The starting design was a nanobody modelled against a cystatin fetuin-A-type domain of antihemorrhagic factor jMSF from Gloydius blomhoffii. Its three CDRs lay across a helix, the neighbouring strands and several acidic loops. All structures here were predicted, and every change in binding was a computed judgement of those structures, not a measurement.

Target sequence: VRGDLECDDREAKEWADQAVRYINEHKLHEYKQALNVIKNIVVVPWNGDLVAVFLKLNLLETECHVLDPTPVEKCTIRPQQNHAVEMDCDAKIMFDVETFKQDVFVKCH

Starting nanobody: QLQLVESGGGLVQAGGSMRLSCAASRNIFYRSMGWHRQAPGKQRELVAKILSRTTDYADSVKGRFTISRDNTKNTVYLQMNSLKVEDTAVYYCAARFIFLGREYWGQGTQVTVSS

Predicted starting complex, target first:
């Protein structure tokens, strides 16, 4: 049985959305970021009831300031110009299958 | 996408036992898994569910049915003991994605308990 999630699976998007929500809720950038591409996803068993989800994501900057209550889905993607609009992030989600608690770790480049 | 295939159903006399299997096409170690059943003319009902290790059962089957999982084989089992005629139903395997109520379903396997 193939075990890996594919980047275009609906479940992969669910994990990626958790990471993007973390990025926007913790105001890691001035403007809200929208998911563009899942470049890689790996889900592995961890200790006990934990699983680790490793993501490589490409994000697009929106025109919504992070303090704007507008949901990111309704935000206009910032038009590309001489400035970088895209951002690559590595994310790790530590998820407890019994409690549903998760911890998200993100590093963007 | 995740596919689930049930097997092991059939005809059994009341008081008997039967074991159902559910084979998954992808890893299940991070999913909650369950069995549901639907008797003729009734709504589909949850029979048993299992997280990583915590299990939960419908009152009507407690003590008689046991759900288990083998993550290395991507398989979930339902051991049914002390079967009753009212256990007659189509049994469906289900997997739930952990953040949403999104569920994946098998095609079902018929269990018929005769008196």
């Amino acid at each position: 049985v193939r075990g890996d999630l594919e980047c275009d699976d609906r479940e992969a998007k669910e994990w990626a959305d958790q990471a993007v929500r973390y990025i926007n809720e913790h105001k890691l950038h001035e403007y809200k970021q929208a998911l563009n591409v899942i470049k890689n996803i790996v889900v592995v068993p961890w200790n006990g009831d934990l699983v680790a989800v490793f993501l490589k994501l490409n994000l697009l900057e929106t025109e919504c300031h992070v303090l704007d209550p507008t949901p990111v889905e309704k935000c206009t993607i910032r038009p590309q110009q001489n400035h970088a609009v895209e951002m690559d992030c590595d994310a790790k989600i530590m998820f407890d299958v019994e409690t549903f608690k998760q911890d998200v770790f993100v590093k963007c480049h | 996408q995740l596919q689930l295939v049930e097997s092991g159903g059939g005809l059994v006399q009341a008081g008997g036992s039967m074991r159902l299997s559910c084979a998954a096409s992808r890893n299940i170690f991070y999913r909650s898994m369950g069995w549901h059943r639907q008797a003729p003319g009734k709504q589909r009902e949850l029979v048993a569910k299992i997280l990583s290790r915590t299990t939960d059962y419908a009152d009507s089957v407690k003590g008689r049915f046991t759900i288990s999982r083998d993550n290395t084989k991507n398989t979930v089992y339902l051991q049914m003991n002390s079967l009753k005629v009212e256990d007659t139903a189509v049994y469906y395997c289900a997997a739930r994605f952990i953040f949403l109520g999104r569920e994946y379903w098998g095609q079902g396997t018929q269990v018929t308990v005769s008196s």

Residues are numbered sequentially along each chain, not by an antibody scheme. In CDR1, Phe29 and Tyr30 rested on the target's hydrophobic strand surface around Val43 and Val51, while Arg26 and Arg31 formed salt bridges with target Asp9 and Glu11. CDR2 met target Asp49 and Glu98, largely through polar contacts. In CDR3, Phe97, Ile98 and Phe99 spanned the surface from the target's helical Trp15 to its strand residue Phe95. Each variant was built on the best design so far, called the template.

## Variant 1: all three CDRs

The combination of p.Phe29Glu, p.Leu51Met, p.Phe99His and p.Leu100Asn ranked far worse than the starting design. No reliable pose emerged, so only the old contacts could be read. Binder Phe29 had covered target Val43, Val44, Pro45 and Val51, and Leu51 had touched target Glu98 and Phe100. Binder Phe99 and Leu100 had lain against the helix. Putting charged or polar groups into hydrophobic contacts was probably costly, though no single mutation could be blamed.

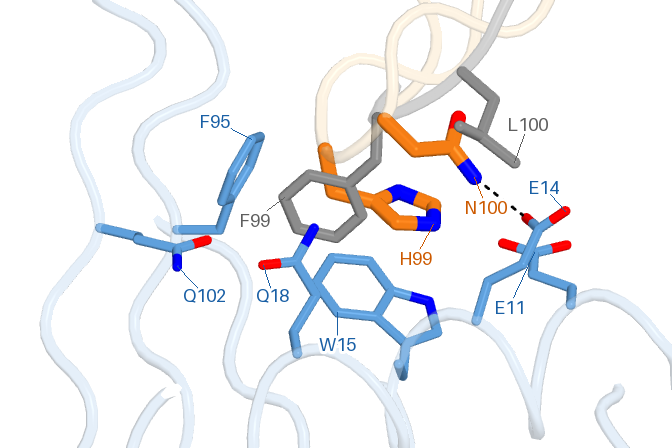
The p.Phe99His and p.Leu100Asn sites near target Glu14, Trp15, Gln18 and Phe95, with old side chains gray, new ones orange and target residues blue. Here and below, any dashes link polar atoms that lie close in one sampled model; some don't hold up in repeat predictions, and the text doesn't count them.

## Variant 2: the start of CDR1

With p.Arg26Met and p.Asn27Ser, the design ranked about the same, and the template stayed. Met26 gave up the salt bridge to target Asp9 and leaned on target Leu5. Where Asn27 had only grazed target Asp4, serine hydrogen-bonded to it and to the backbone of target Arg2. The new bonds may simply have offset the lost charge pair and some lost CDR3 packing.

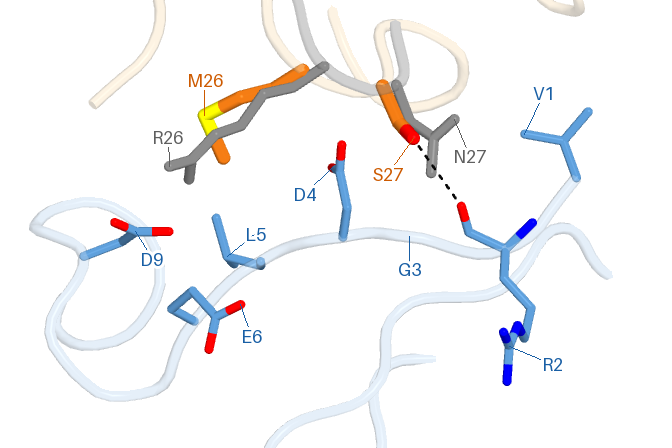
The p.Asn27Ser and p.Arg26Met sites with target Arg2, Asp4, Leu5 and Asp9.

## Variant 3: CDR1 and the end of CDR3

Introducing p.Asn27Gln, p.Tyr30Trp, p.Arg102Gln and p.Tyr104Lys left the ranking essentially unchanged, and none was kept. Gln27 reached target Val1. Trp30 retained target Val43 and Val51, extended to Asp4 and Leu5, and hydrogen-bonded to Glu11. Gln102 replaced a close approach of like charges at target Arg10 with a hydrogen bond. However, Lys104 lost the tyrosine's contact with target Glu11 and found no stable partner, so gains and losses may have cancelled.

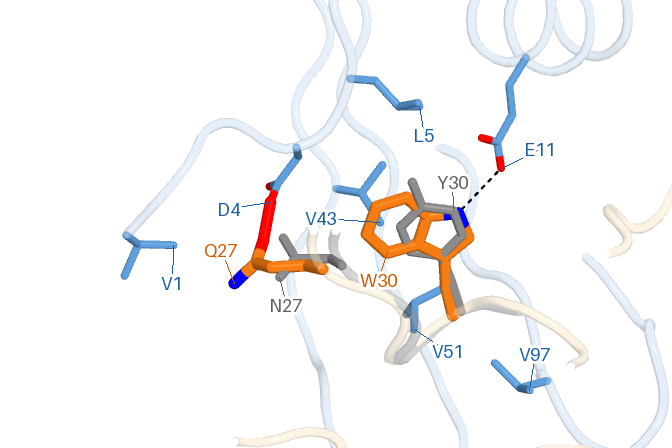
The p.Tyr30Trp and p.Asn27Gln sites with target Val1, Asp4, Glu11, Val43 and Val51.

## Variant 4: positions 27, 29, 51 and 100

The variant carrying p.Asn27Tyr, p.Phe29Leu, p.Leu51Asn and p.Leu100Lys ranked worse. Tyr27 gained contacts around target Arg2 and Val43, but Leu29 held only Pro45 and Val51 of the target patch that phenylalanine had covered. Asn51 lost target Phe100 and scarcely reached Glu98, while binder Ser52 lost its hydrogen bond to target Asp49. Lys100 still lay against target Glu14. Thinner hydrophobic coverage from binder positions 29 and 51 was a plausible cause.

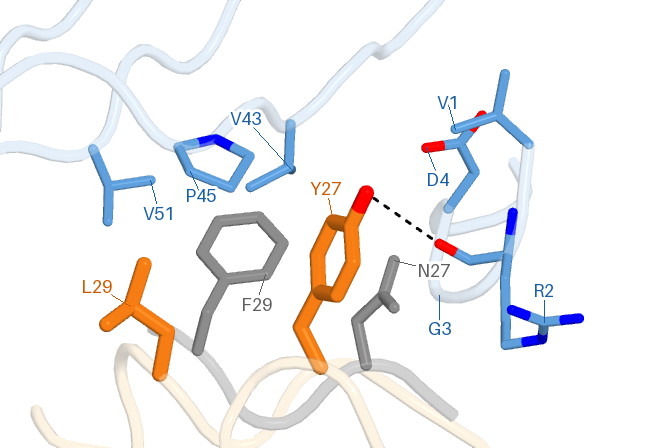
The p.Asn27Tyr and p.Phe29Leu sites with target Arg2, Val43, Pro45 and Val51.

## Variant 5: position 99

On its own, p.Phe99Met ranked level with the template and was not retained. The phenylalanine had touched target Trp15, Gln18, Phe95 and Gln102, whereas methionine settled against target Phe100. The contacts did not readily explain why this cost so little, but an aromatic ring appeared dispensable here.

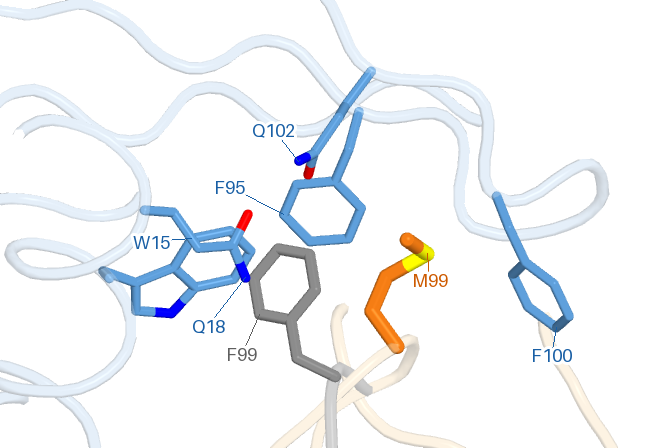
The p.Phe99Met site with target Trp15, Gln18, Phe95, Phe100 and Gln102.

## Variant 6: position 97

The single mutation p.Phe97Met ranked better and gave the new template. The ring had rested on target Glu14 and Trp15; methionine kept Trp15 and exchanged Glu14 for Glu11. Next door, binder Ile98 gained target Val97. A flexible hydrophobic chain may have fitted the helix more comfortably than a rigid ring.

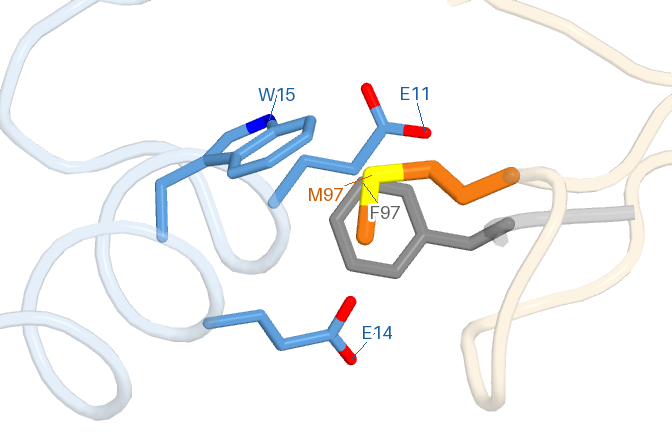
The p.Phe97Met site with target Glu11, Glu14 and Trp15.

## Variant 7: position 98

Adding p.Ile98Pro made no appreciable difference to the ranking, so the template kept isoleucine. That side chain had contacted target Phe95, Val97 and Phe100, of which proline retained only Phe100. Proline restricts the backbone, which might have compensated for the smaller footprint.

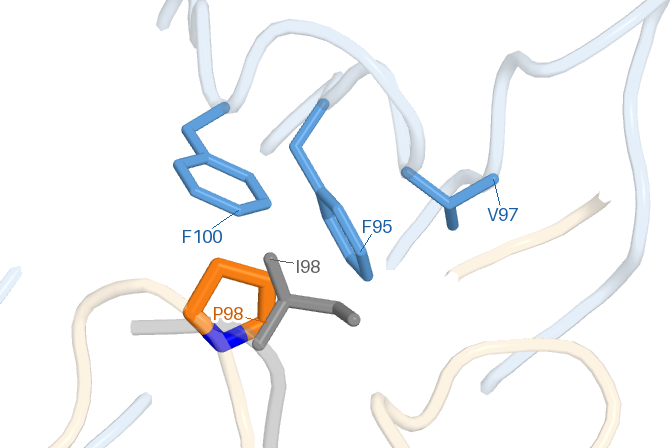
The p.Ile98Pro site with target Phe95, Val97 and Phe100.

## Variant 8: positions 31 and 51

Together, p.Arg31Tyr and p.Leu51Arg ranked about even with the template and were not adopted. Tyr31 replaced the salt bridge to target Glu11 with a hydrogen bond. Arg51 preserved leucine's contacts with target Glu98 and Phe100 and added a hydrogen bond to the Glu98 backbone. The pose shifted, however, and binder Phe29 slipped off target Val43 and Val44, perhaps cancelling any local benefit.

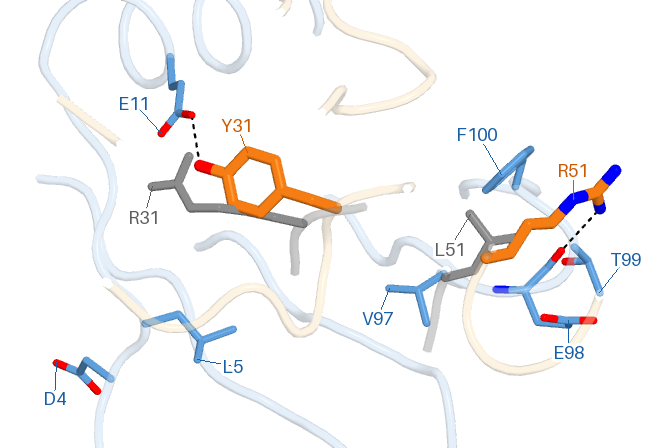
The p.Leu51Arg and p.Arg31Tyr sites with target Glu11, Glu98 and Phe100.

## Variant 9: positions 29, 30, 54 and 102

The design with p.Phe29Val, p.Tyr30Val, p.Thr54Lys and p.Arg102Trp ranked far worse. It could not be placed on the target with confidence. In the template, both CDR1 rings had covered target Val43 and Val51, Thr54 had hydrogen-bonded to target Glu98, and Arg102 had adjoined target Arg10. Valines were perhaps too short to replace those rings, although the other mutations could also have contributed.

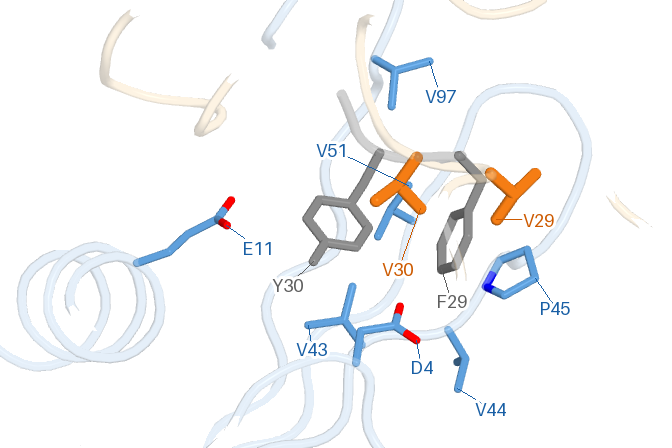
The p.Tyr30Val and p.Phe29Val sites with target Val43, Val44, Pro45 and Val51.

## Variant 10: CDR2 and the middle of CDR3

Combining p.Leu51Arg, p.Ile98Pro, p.Phe99Leu and p.Gly101Ser produced a design that ranked better, and all were carried forward. Arg51 again added a bond to the backbone of target Glu98, and Pro98 again kept only target Phe100. Leu99 retained target Trp15 and Phe95, added Phe100 and Gln102, and made a backbone hydrogen bond with Gln18. Where glycine had lacked a lasting contact, Ser101 hydrogen-bonded to target Glu14.

Since Arg51 and Pro98 had appeared in neutral variants, Leu99 and Ser101 were tempting explanations. Neither was isolated, and the mutations may have worked together.

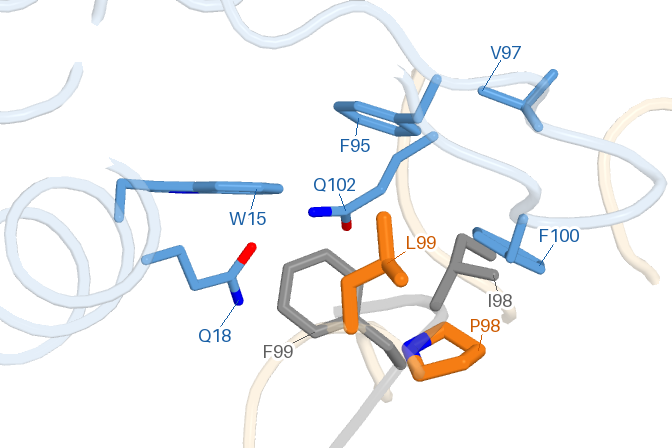
The p.Phe99Leu and p.Ile98Pro sites with target Trp15, Gln18, Phe95, Phe100 and Gln102.

## Variant 11: positions 51, 96, 101 and 102

Against this template, p.Arg51Thr, p.Arg96Gln, p.Ser101Pro and p.Arg102Phe together ranked worse. Thr51 hydrogen-bonded to target Glu98 but no longer reached Phe100. Pro101 touched target Glu14 without serine's hydrogen bonds, having neither a hydroxyl nor an amide hydrogen. Phe102 spread from target Arg10 onto Glu11 and Glu14, while binder position 96 had no persistent contact in either form. The losses at binder positions 51 and 101 probably outweighed the added packing.

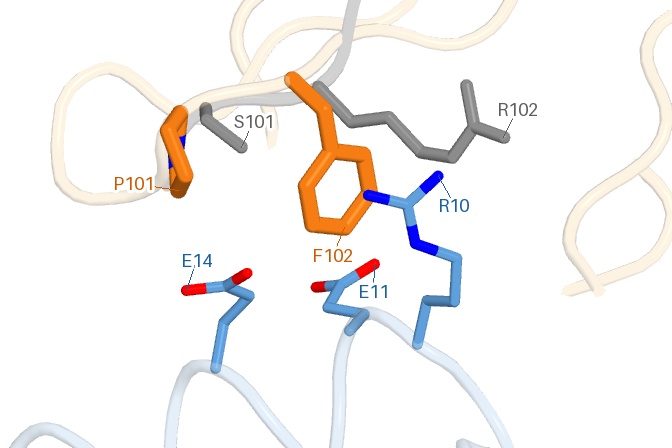
The p.Arg102Phe and p.Ser101Pro sites with target Arg10, Glu11 and Glu14.

## Variant 12: positions 29 and 104

The pair p.Phe29Ala and p.Tyr104Arg ranked far worse. Alanine lost hold of the whole target patch of Val43, Val44, Pro45 and Val51, and the nanobody shifted. Arg104 formed a salt bridge with target Asp8 in place of tyrosine's hydrogen bond and packing at target Glu11. Uncovering the hydrophobic patch was a likely cause, consistent with the earlier Phe29 replacements, but its share could not be separated.

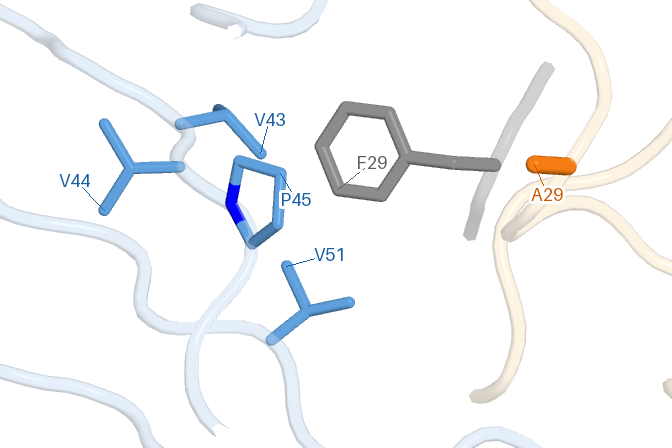
The p.Phe29Ala site with target Val43, Val44, Pro45 and Val51.

## Variant 13: positions 26, 30, 98 and 100

With p.Arg26Lys, p.Tyr30Asp, p.Pro98Thr and p.Leu100Trp, the nanobody ranked far worse. Its placement was too uncertain to assign new contacts. Previously, Arg26 had paired with target Asp9, Tyr30 had covered target Val43, Val51 and Phe95, Pro98 had met target Phe100, and Leu100 had fitted against the target helix. Aspartate on a hydrophobic surface and a bulky indole against the helix were both plausible liabilities.

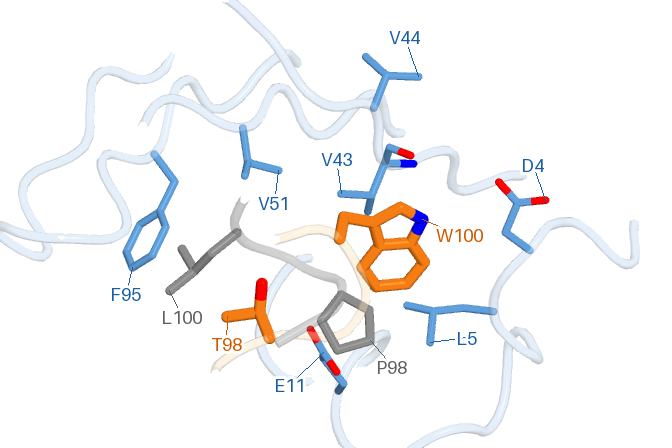
The p.Leu100Trp and p.Pro98Thr sites, with the old binder laid onto the new pose, alongside target Leu5, Glu11, Val43, Val51 and Phe95.

## Variant 14: positions 31 and 102

Pairing p.Arg31Tyr with p.Arg102His ranked better, and both were kept. Tyr31 again traded the salt bridge with target Glu11 for a hydrogen bond, and binder Arg26 now paired with that glutamate. His102 stayed against target Arg10 without the like-charge contact and gained a backbone hydrogen bond to target Glu14. Binder Phe29 moved from target Val43 and Val44 toward Asp49 and Val97.

Relief of repulsion may have helped, but neither mutation was tested alone, and other combinations removing binder Arg102 had brought no gain.

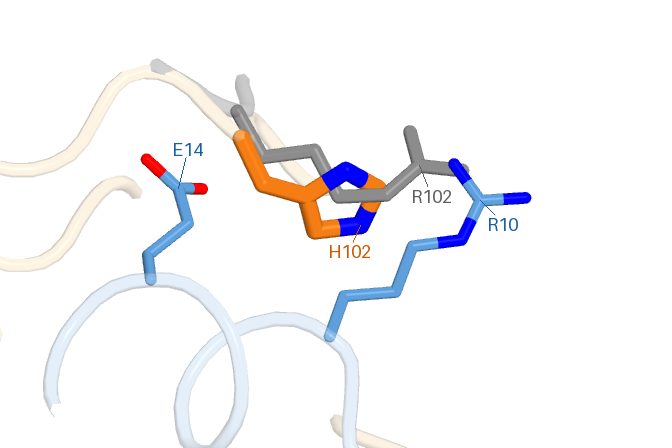
The p.Arg102His site with target Arg10 and Glu14.

## The resulting design

Variant 14 was the best overall, ranking far better than the start, with a confidently predicted interface. It carried p.Arg31Tyr, p.Leu51Arg, p.Phe97Met, p.Ile98Pro, p.Phe99Leu, p.Gly101Ser and p.Arg102His.

Final nanobody: QLQLVESGGGLVQAGGSMRLSCAASRNIFYYSMGWHRQAPGKQRELVAKIRSRTTDYADSVKGRFTISRDNTKNTVYLQMNSLKVEDTAVYYCAARMPLLSHEYWGQGTQVTVSS

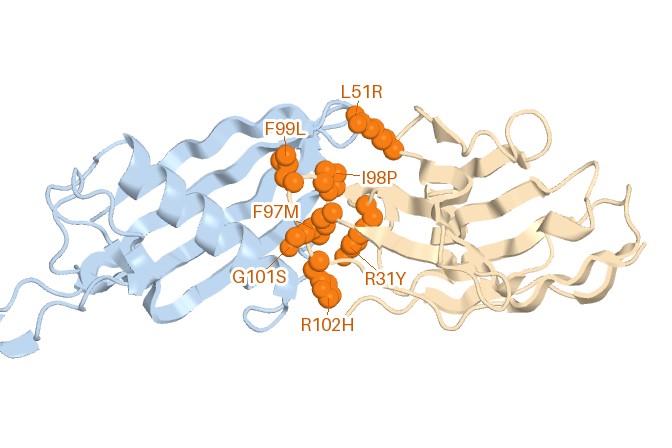
The whole final complex, with the target pale blue, the binder pale orange and side chains that differ from the start as orange spheres.

## What this target wanted

The predictions favored large aromatic side chains at binder positions 29 and 30, over the target strands around Val43, Pro45 and Val51. Every variant replacing Phe29 ranked worse or far worse, though always with other mutations present. At position 30, tryptophan appeared tolerable, while valine and aspartate occurred only in much poorer designs.

In CDR3, the favored arrangement was hydrophobic but nonaromatic: Met97, Pro98, Leu99 and Leu100 around target Trp15, Phe95 and Phe100. Only Met97 was shown to help by itself. Along the target helix, the best design offered hydrogen bonds from binder Tyr31 and Tyr104 to target Glu11, and from binder Ser101 and His102 to target Glu14, with binder Arg26 supplying salt bridges. In CDR2, leucine or arginine at position 51 reached target Phe100, while Ser52, Arg53 and Thr54 held the target loops at Asp49 and Glu98.

For predicted binding, the changes to avoid were small or charged residues over the hydrophobic strands and, more tentatively, short polar residues at binder position 51, loss of the hydrogen bonds to target Glu14, and positive charge beside target Arg10.